# Mutating a minibinder against a cellobiose phosphotransferase IIB component

The target is the IIB component of a bacterial cellobiose-specific phosphotransferase system, which phosphorylates the sugar as it enters the cell. The site addressed here is a patch of helices and loops rich in methionine, with several positively charged side chains.

Target sequence: MKKILLVCAAGMSTSMLVKRMIDHANAISLEVNISALAIAEAKGKIKNNEVDVVLLGPQVRFQKPEIEAVAQGKMPVAVIEMKDYGTMNGQAVLEFAMKLLQE

The starting binder, a helical protein of 79 residues: SPKLKLFDEIVKSDANVKQFLNEMKDILKMAKKEVSRKDFLLIIDSFMRIAKLLKAHPKMSKKSMKDVKKFEKILKKLQ

In silico complex, binder last:
Amino acid sequence: MKKILLVCAAGMSTSMLVKRMIDHANAISLEVNISALAIAEAKGKIKNNEVDVVLLGPQVRFQKPEIEAVAQGKMPVAVIEMKDYGTMNGQAVLEFAMKLLQE
Amino acid sequence: SPKLKLFDEIVKSDANVKQFLNEMKDILKMAKKEVSRKDFLLIIDSFMRIAKLLKAHPKMSKKSMKDVKKFEKILKKLQ
């Protein structure tokens, strides 16, 4: 089961996006683990190689180099497009994560 | 209704509603600078639908209802 981690400033908007991603994954019978953490907690999981892909909310995009340094190339790190985050587009964000998992 | 369950955590308190609305306003500020007019209007349309669902939630307080309606006026001005 692939583990998708969203990194945010800890917010209700990101929680809503995660629920919409989960709803879509269930609708297409895709087995994935989807969760969100604030930056400090996310770094621990990333450093320990506990997740398969890291998606940054646009609000924390400037921290991508720091997150990449912690990841050390062990998993993809990418920023969610503002259009998809702002529309709470769970399908588009899940598809983005799955594409990154395929490399 | 299943659509309203997405908002159960948000409507638990007036503070949560206010925080969520502030997060949406921050998204609008960033999006206005970063996305096309077309994509900005899609975000506005999405937020209008969210506001309608919040107003329909049976646990919405009178204070939070007022805040959501004020946010709706902001969205309409941005269209």
């Amino acid at each position: 089961m692939k583990k998708i981690l969203l990194v945010c400033a800890a917010g209700m908007s990101t929680s809503m996006l995660v629920k919409r991603m989960i709803d879509h994954a269930n609708a297409i019978s895709l087995e994935v683990n989807i969760s969100a953490l604030a930056i400090a907690e996310a770094k621990g999981k990333i450093k320990n190689n506990e997740v398969d892909v890291v998606l940054l909310g646009p609000q924390v995009r400037f921290q991508k180099p720091e997150i990449e340094a912690v990841a050390q190339g062990k998993m993809p790190v990418a920023v969610i497009e503002m259009k998809d985050y702002g529309t709470m587009n769970g399908q588009a964000v899940l598809e983005f994560a799955m594409k990154l998992l395929q490399e | 209704s299943p659509k309203l369950k997405l908002f159960d955590e948000i409507v638990k308190s007036d503070a949560n509603v206010k925080q969520f609305l502030n997060e949406m306003k921050d998204i609008l500020k960033m999006a206005k600078k970063e996305v096309s007019r077309k994509d900005f209007l899609l975000i506005i349309d999405s937020f209008m639908r969210i506001a309608k669902l919040l107003k329909a939630h049976p646990k919405m307080s009178k204070k939070s209802m007022k805040d959501v309606k004020k946010f709706e006026k902001i969205l309409k001005k941005l269209q």

Every structure and outcome below is a prediction, with no measured affinity behind it.

In the starting model, the binder's second helix supplies most of the interface, running from target Met12 and Ser13 past Tyr85 to Met82 and Arg61. Its first helix meets target Met16 and Lys19, and its third meets target Lys83, Gly86 and Thr87. Each design is made from, and compared with, the best design so far.

## F7I/E23H

F7I/E23H is computed to be neutral, so the starting design stays. Binder Glu23 hydrogen-bonds to the target's Ser13 side chain and the backbone of Met12 and Ser13. His23 keeps the side-chain bond but turns to the backbone of target Tyr85 and Gly86, and the pose shifts. Binder Ile7 loses the contact Phe7 has with target Met16. The new contacts may roughly repay the lost ones.

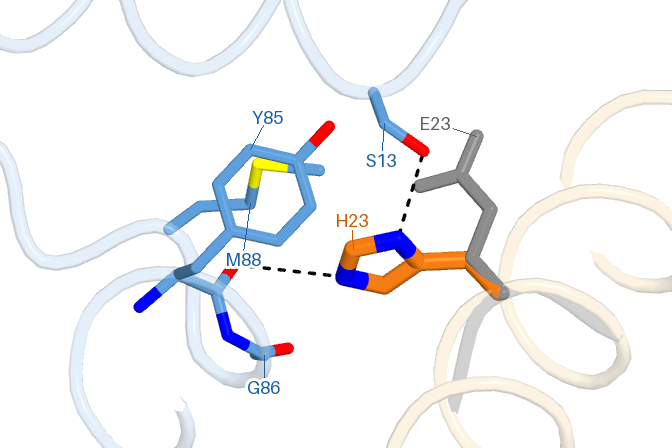
E23H near target Ser13, Tyr85, Gly86 and Met88, with the old binder laid onto the new pose, the old side chain gray, the new one orange and target residues blue. These views use one predicted model apiece and draw its polar contacts as dashes; the text counts only contacts that most of the models share.

## N16D/D26E

N16D/D26E makes no appreciable computed difference and is set aside. Binder residue 16 rests against target Met12 as either asparagine or the similarly shaped aspartate. Binder residue 26 makes no lasting contact before or after.

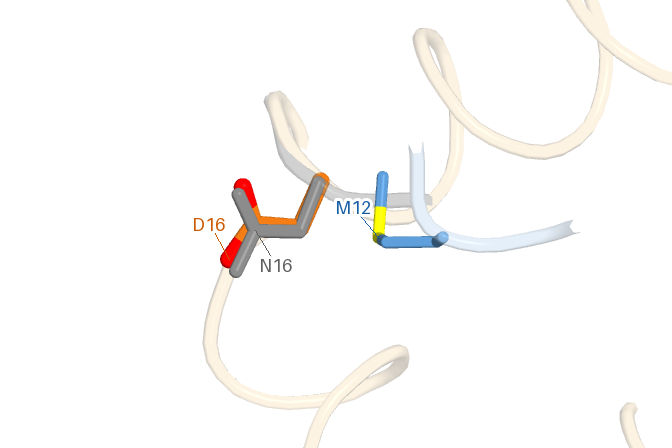
N16D beside target Met12.

## I10V/M30H

The prediction for I10V/M30H is also neutral, and neither mutation is kept. Binder Met30 lies against target Pro58, Gln59 and Met82, whereas His30 only grazes Met82. Gains elsewhere may compensate: binder Val10 settles on target Met12, which Ile10 only brushes, and binder Leu6 reaches target Met16 and Arg20.

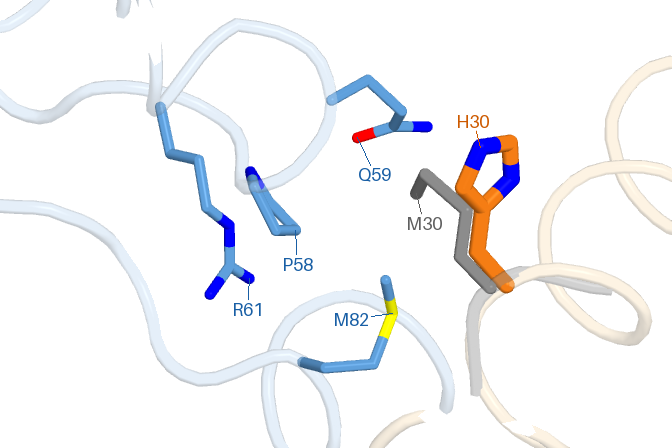
M30H with target Pro58, Gln59, Arg61 and Met82.

## F7Y/I27R

F7Y/I27R is computed to be unfavorable and is dropped. Binder Tyr7 keeps the ring contact with target Met16. Binder Arg27 retains isoleucine's contact with target Tyr85, adds Ser13 and Met88, and hydrogen-bonds to Ser13 and the Tyr85 backbone. These gains do not explain the result. Burying a charge among largely nonpolar neighbors may cost more than the bonds return, though the pair does not isolate that effect.

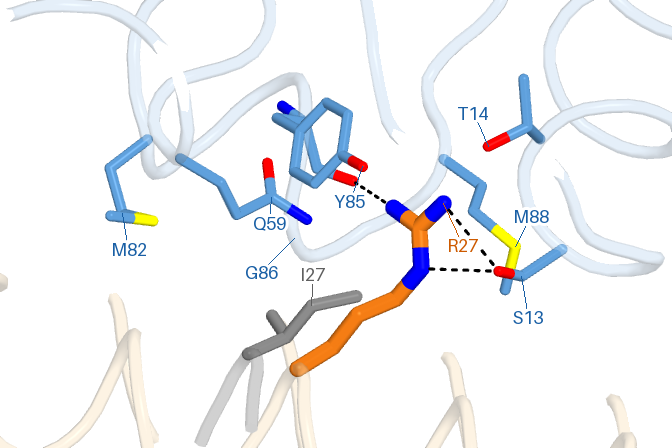
I27R among target residues including Ser13, Tyr85 and Met88.

## E23F

On its own, E23F is computed to be strongly unfavorable. The binder's new ring touches target Ser13, Gln59, Tyr85 and Met88, but cannot replace glutamate's hydrogen bonds to Met12 and Ser13. Those target residues lie near the start of a helix, where exposed backbone NH groups typically welcome a carboxylate. Leaving this polar spot without a partner probably outweighs the added packing, and binder Glu23 stays.

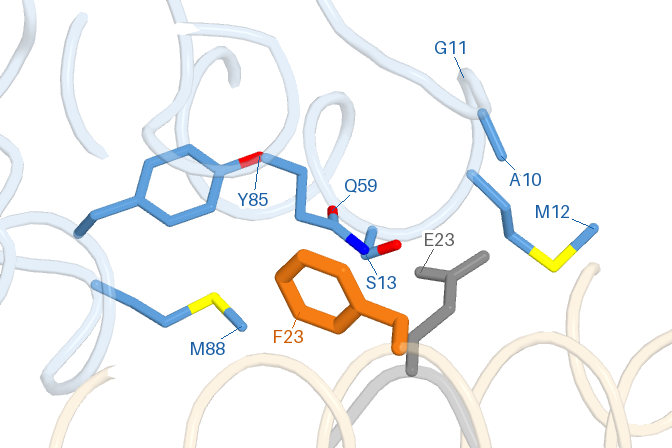
E23F with target Met12, Ser13, Gln59, Tyr85 and Met88.

## E34K/I43Y

E34K/I43Y is computed to be highly unfavorable, and the rejected variant cannot be placed reliably on the target. Beforehand, binder Glu34 forms a salt bridge with target Arg61, and binder Ile43 sits against target Gly86. Lysine could repel the arginine, and tyrosine could crowd the glycine's backbone, but the blame cannot be assigned.

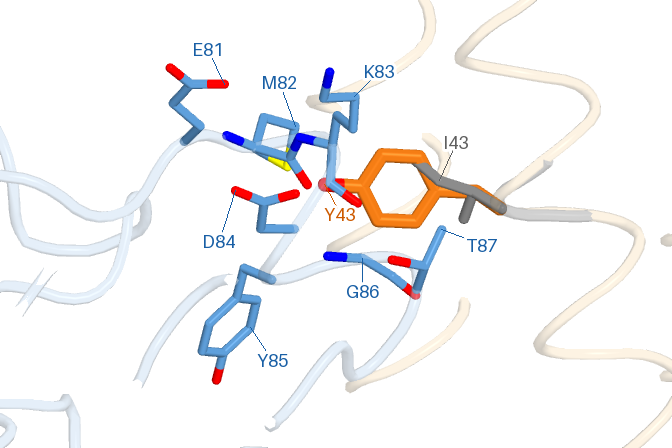
I43Y near target Lys83, Gly86 and Thr87, with the variant laid onto the earlier design's pose.

## F7I/I27L

With F7I/I27L, the prediction is essentially unchanged, and the starting design remains the best so far. Binder Leu27 adds target Gln59 and Met82 to the existing Tyr85 contact. Meanwhile binder Ile7 only skims target Met16, and binder Glu23 loses its bond to the target's Met12 backbone. Gains and losses may cancel.

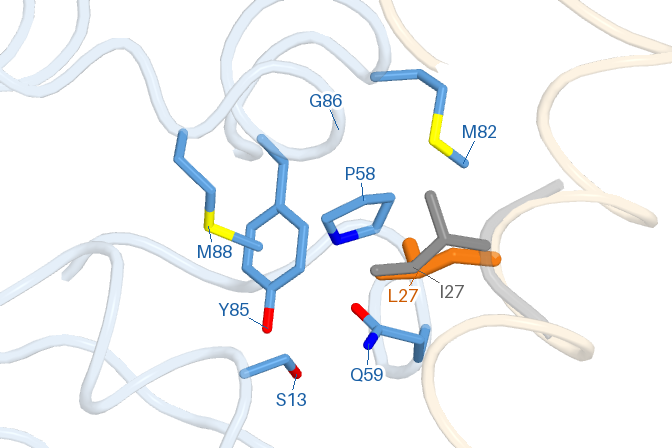
I27L among target residues including Gln59, Met82 and Tyr85.

## E34L/S46N

E34L/S46N is computed to be favorable and becomes the best design so far. At the end of the binder's second helix, Leu34 trades the salt bridge with target Arg61 for nonpolar contact with Met82. In the third helix, binder Asn46 keeps serine's hydrogen bond to the target's Thr87 backbone, and its longer side chain also bonds to the Gly86 backbone. Binder Ile27 and Ile50 gain contacts with target Met82 and Met88, respectively. Either mutation could be responsible, and both are carried forward.

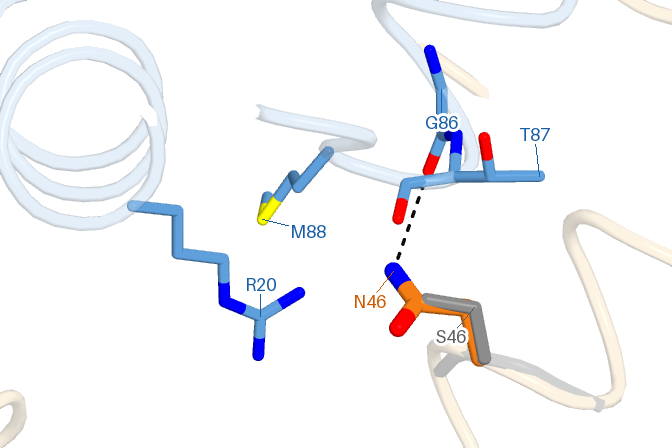
S46N with target Arg20, Gly86, Thr87 and Met88.

## F20Y/E23M

The computed effect of F20Y/E23M is strongly unfavorable, with no trustworthy bound arrangement, so the pair is discarded. Methionine cannot reproduce the hydrogen bonds of binder Glu23. Tyrosine adds a hydroxyl to binder Phe20, which lies against target Met12, Ser13 and Met16 and may have little room. E23F makes the lost glutamate a plausible cause, without clearing the tyrosine.

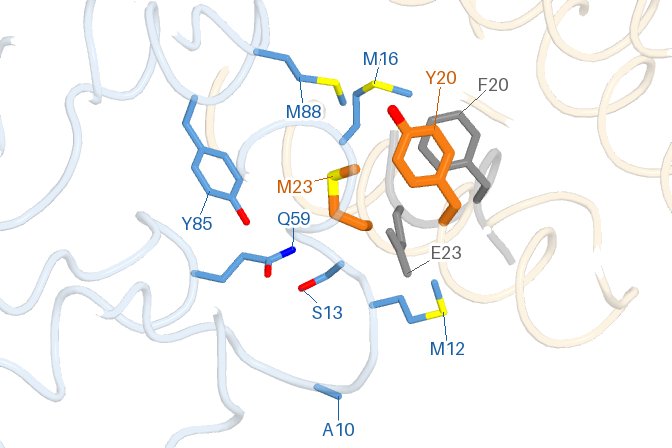
F20Y/E23M near target Ala10, Met12, Ser13 and Met16.

## L42Y

L42Y is computed to be unfavorable and is not kept. In the binder's third helix, Leu42 hardly reaches target Thr87, while Tyr42 rests against it. However, binder Asn46 loses its hydrogen bond to the target's Gly86 backbone, suggesting that the ring disturbs the fit one turn along the helix.

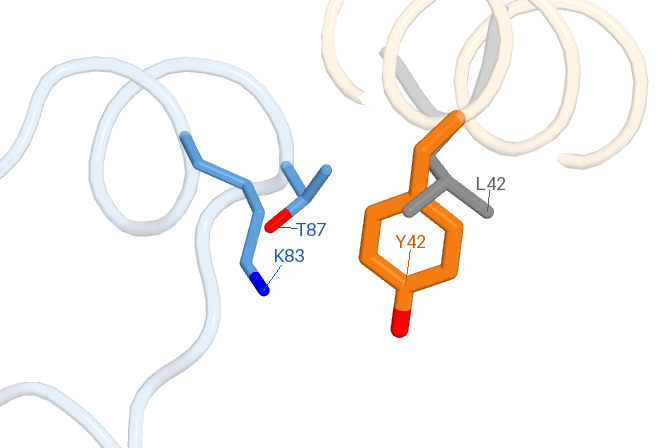
L42Y beside target Lys83 and Thr87.

## V35L

V35L, too, is computed to be unfavorable, so valine stays. From the loop between the binder's second and third helices, Val35 touches target Met82. Leu35 keeps that contact and adds target Lys83, so the contacts offer no clear reason for the decline.

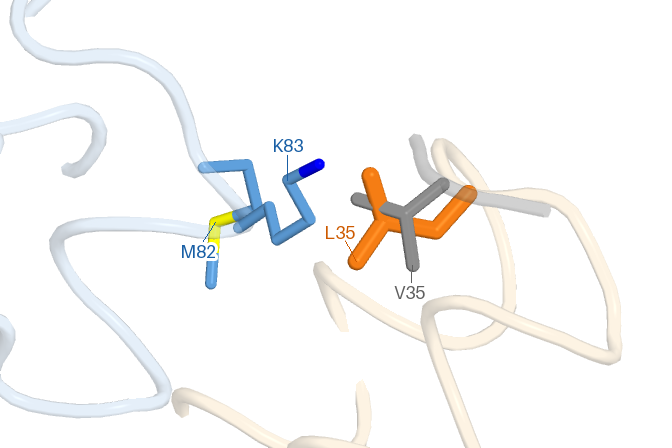
V35L beside target Met82 and Lys83.

## I27F

I27F is computed to be favorable, giving a new best design so far. Binder Ile27 touches target Met82 and Tyr85, and Phe27 extends that coverage to Pro58 and Gly86. A broad, uncharged ring seems to fill this part of the site better. The benefit survives some losses, including binder Asn46's bond to the target's Thr87 backbone and binder Ile50's contact with target Met88. I27F joins E34L/S46N.

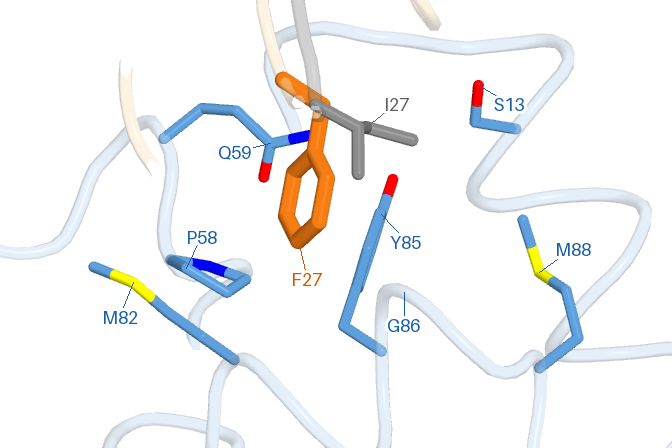
I27F among target residues including Pro58, Met82, Tyr85 and Gly86.

## F7Y/F47Y

Adding F7Y/F47Y is computed to be favorable, and both mutations enter the best design so far. Binder Tyr7 lies on target Met16 as phenylalanine does, while binder residue 47 eases away from target Gly86. Neither local change readily explains the gain. It may be indirect, since binder Phe20 and Ile50 both pick up target Met88, and neither tyrosine can be credited alone.

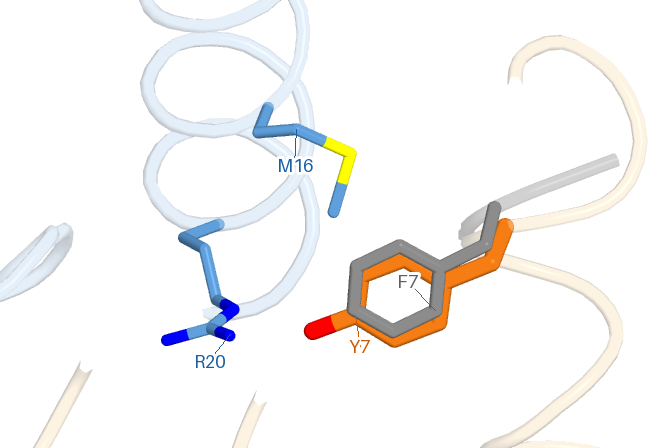
F7Y with target Met16 and Arg20.

## F27L/A31L

F27L/A31L is computed to be unfavorable by a wide margin and is dropped. Binder Leu27 keeps only target Tyr85, giving up Pro58, Met82 and Gly86. Binder Leu31 reaches target Met82 more fully than alanine does, but binder Met30 loses that contact, and binder Asn46 loses its bond to target Gly86. Bulk one turn away apparently cannot replace the ring, and may itself interfere.

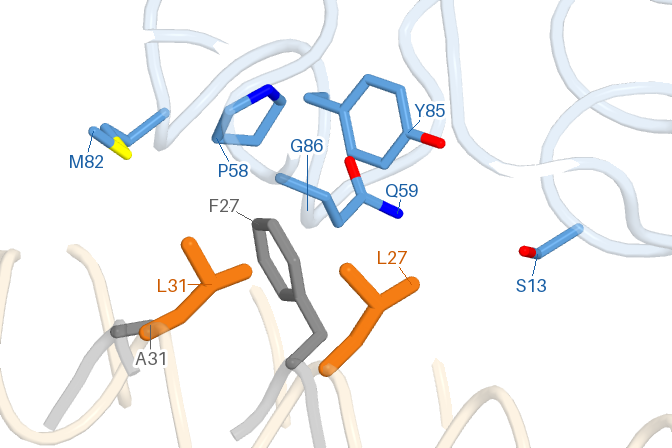
F27L/A31L with target Pro58, Met82, Tyr85 and Gly86.

## E23R

For E23R, the computed outcome is strongly unfavorable, and glutamate is retained. In the best design so far, binder Glu23 bonds to the backbone of target Gly11, Met12 and Ser13, as well as the Ser13 side chain. Arg23 touches only target Ala10, bonding to its backbone. A long, positive hydrogen-bond donor appears poorly matched to a spot that suits an acceptor.

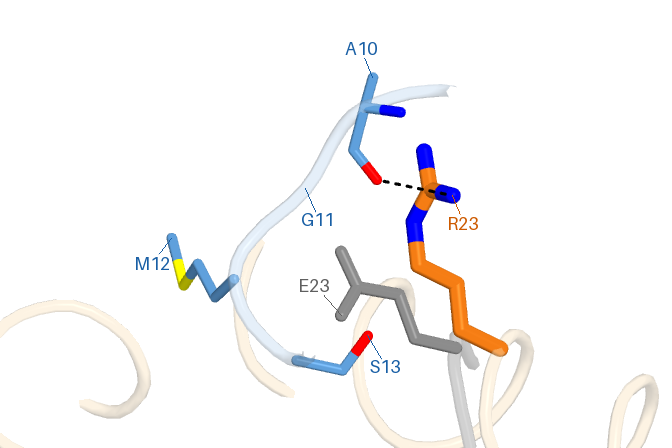
E23R beside target Ala10, Gly11, Met12 and Ser13.

## F27L/L42F

F27L/L42F is computed to be unfavorable and is set aside. Binder Leu27 holds target Met82 and Tyr85 but loses Pro58 and Gly86. Binder Phe42 makes fuller contact with target Lys83 and Thr87, while binder Glu23 loses its bond to the target's Gly11 backbone. The result fits a preference for phenylalanine at binder position 27, although L42Y suggests that a ring at 42 could also hurt.

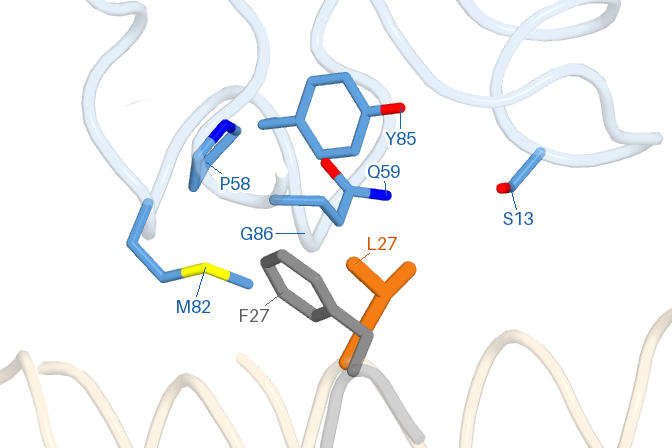
F27L among target residues including Pro58, Met82, Tyr85 and Gly86.

## L42M

L42M comes out neutral in the prediction, so leucine stays. Binder Met42 leans on target Lys83, which Leu42 only brushes. A flexible chain seems easier to accommodate here than a ring, but the added contact brings no evident benefit.

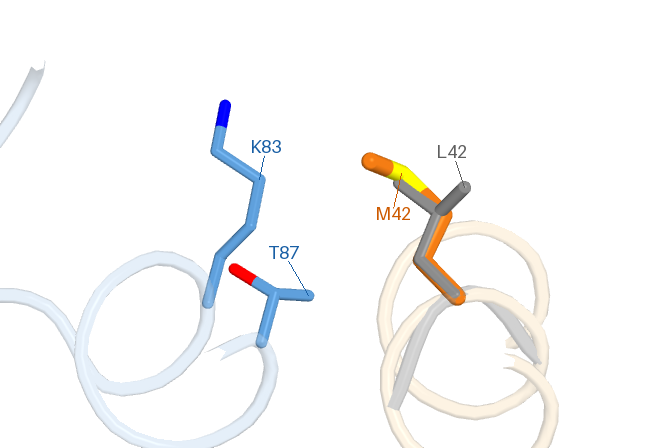
L42M with target Lys83 and Thr87.

## L34M/D39T

L34M/D39T is computed to be about level with the best design so far and is not adopted. Binder Met34 keeps target Met82 and adds Arg61. Binder residue 39 touches target Lys83 as either aspartate or threonine, suggesting that its negative charge is dispensable.

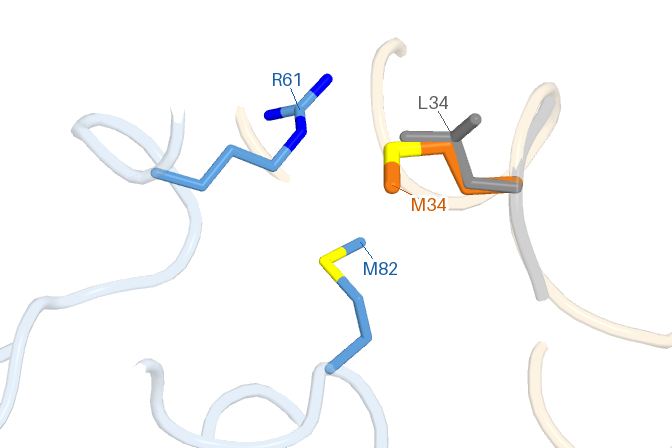
L34M beside target Arg61 and Met82.

## N16L

N16L leaves the computed outcome much the same and is not kept. Binder Leu16 touches target Met12 just as asparagine does, and binder Ile10 also gains contact with that methionine. Binder position 16 appears to tolerate neutral polar, acidic and nonpolar side chains.

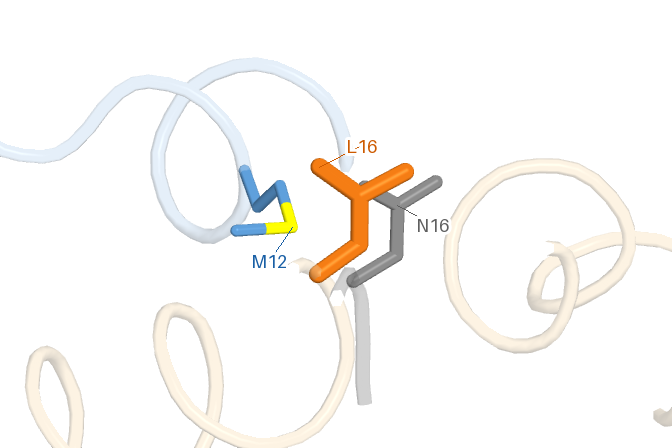
N16L beside target Met12.

## The best design overall

The best design carries F7Y/I27F/E34L/S46N/F47Y and is computed to be far more favorable than the start, with a confidently predicted interface.

Final sequence: SPKLKLYDEIVKSDANVKQFLNEMKDFLKMAKKLVSRKDFLLIIDNYMRIAKLLKAHPKMSKKSMKDVKKFEKILKKLQ

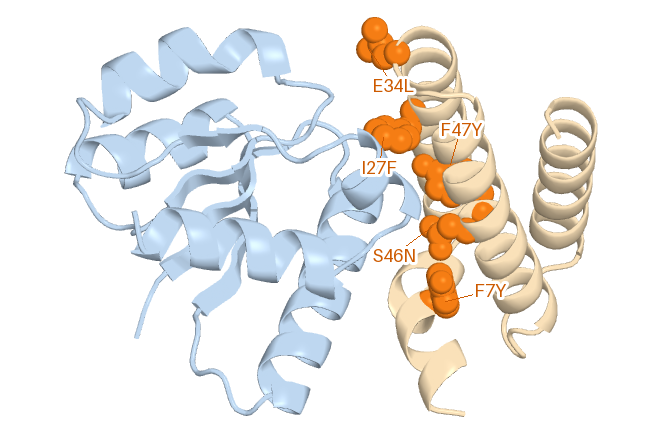
The whole final complex, with the target pale blue, the binder pale orange and side chains that differ from the start as orange spheres.

## What this target wants from a binder

The predictions favor a hydrogen-bonding partner for target Ser13 at binder position 23. Glutamate fills that role and also engages the target backbone from Gly11 to Ser13. Histidine, paired with F7I, is tolerated in a shifted pose that preserves a bond to the serine. Designs with phenylalanine, methionine or arginine there fare far worse.

They also favor nonpolar cover for the target's methionines and their neighbors. Binder Phe27, the only favorable mutation tested alone, spans target Pro58, Met82, Tyr85 and Gly86. Binder Met30, Leu34 and Val35 gather around target Met82, while binder Phe20 meets target Met12, Met16 and Met88. Binder Tyr7 on target Met16 and binder Asn46 bonded to the target's Gly86 backbone belong to the favored arrangement, though they, like Leu34 and Tyr47, arrive in paired mutations.

Binder positions 16 and 39 appear permissive. The predictions argue against tyrosine at binder position 42 and leucine at 35 and, less directly, against arginine at 27 or swapping its ring for leucine. The pairs E34K/I43Y and F27L/A31L are also best avoided. Several unfavorable designs add contacts, so touching more of this target is no guarantee of better predicted binding.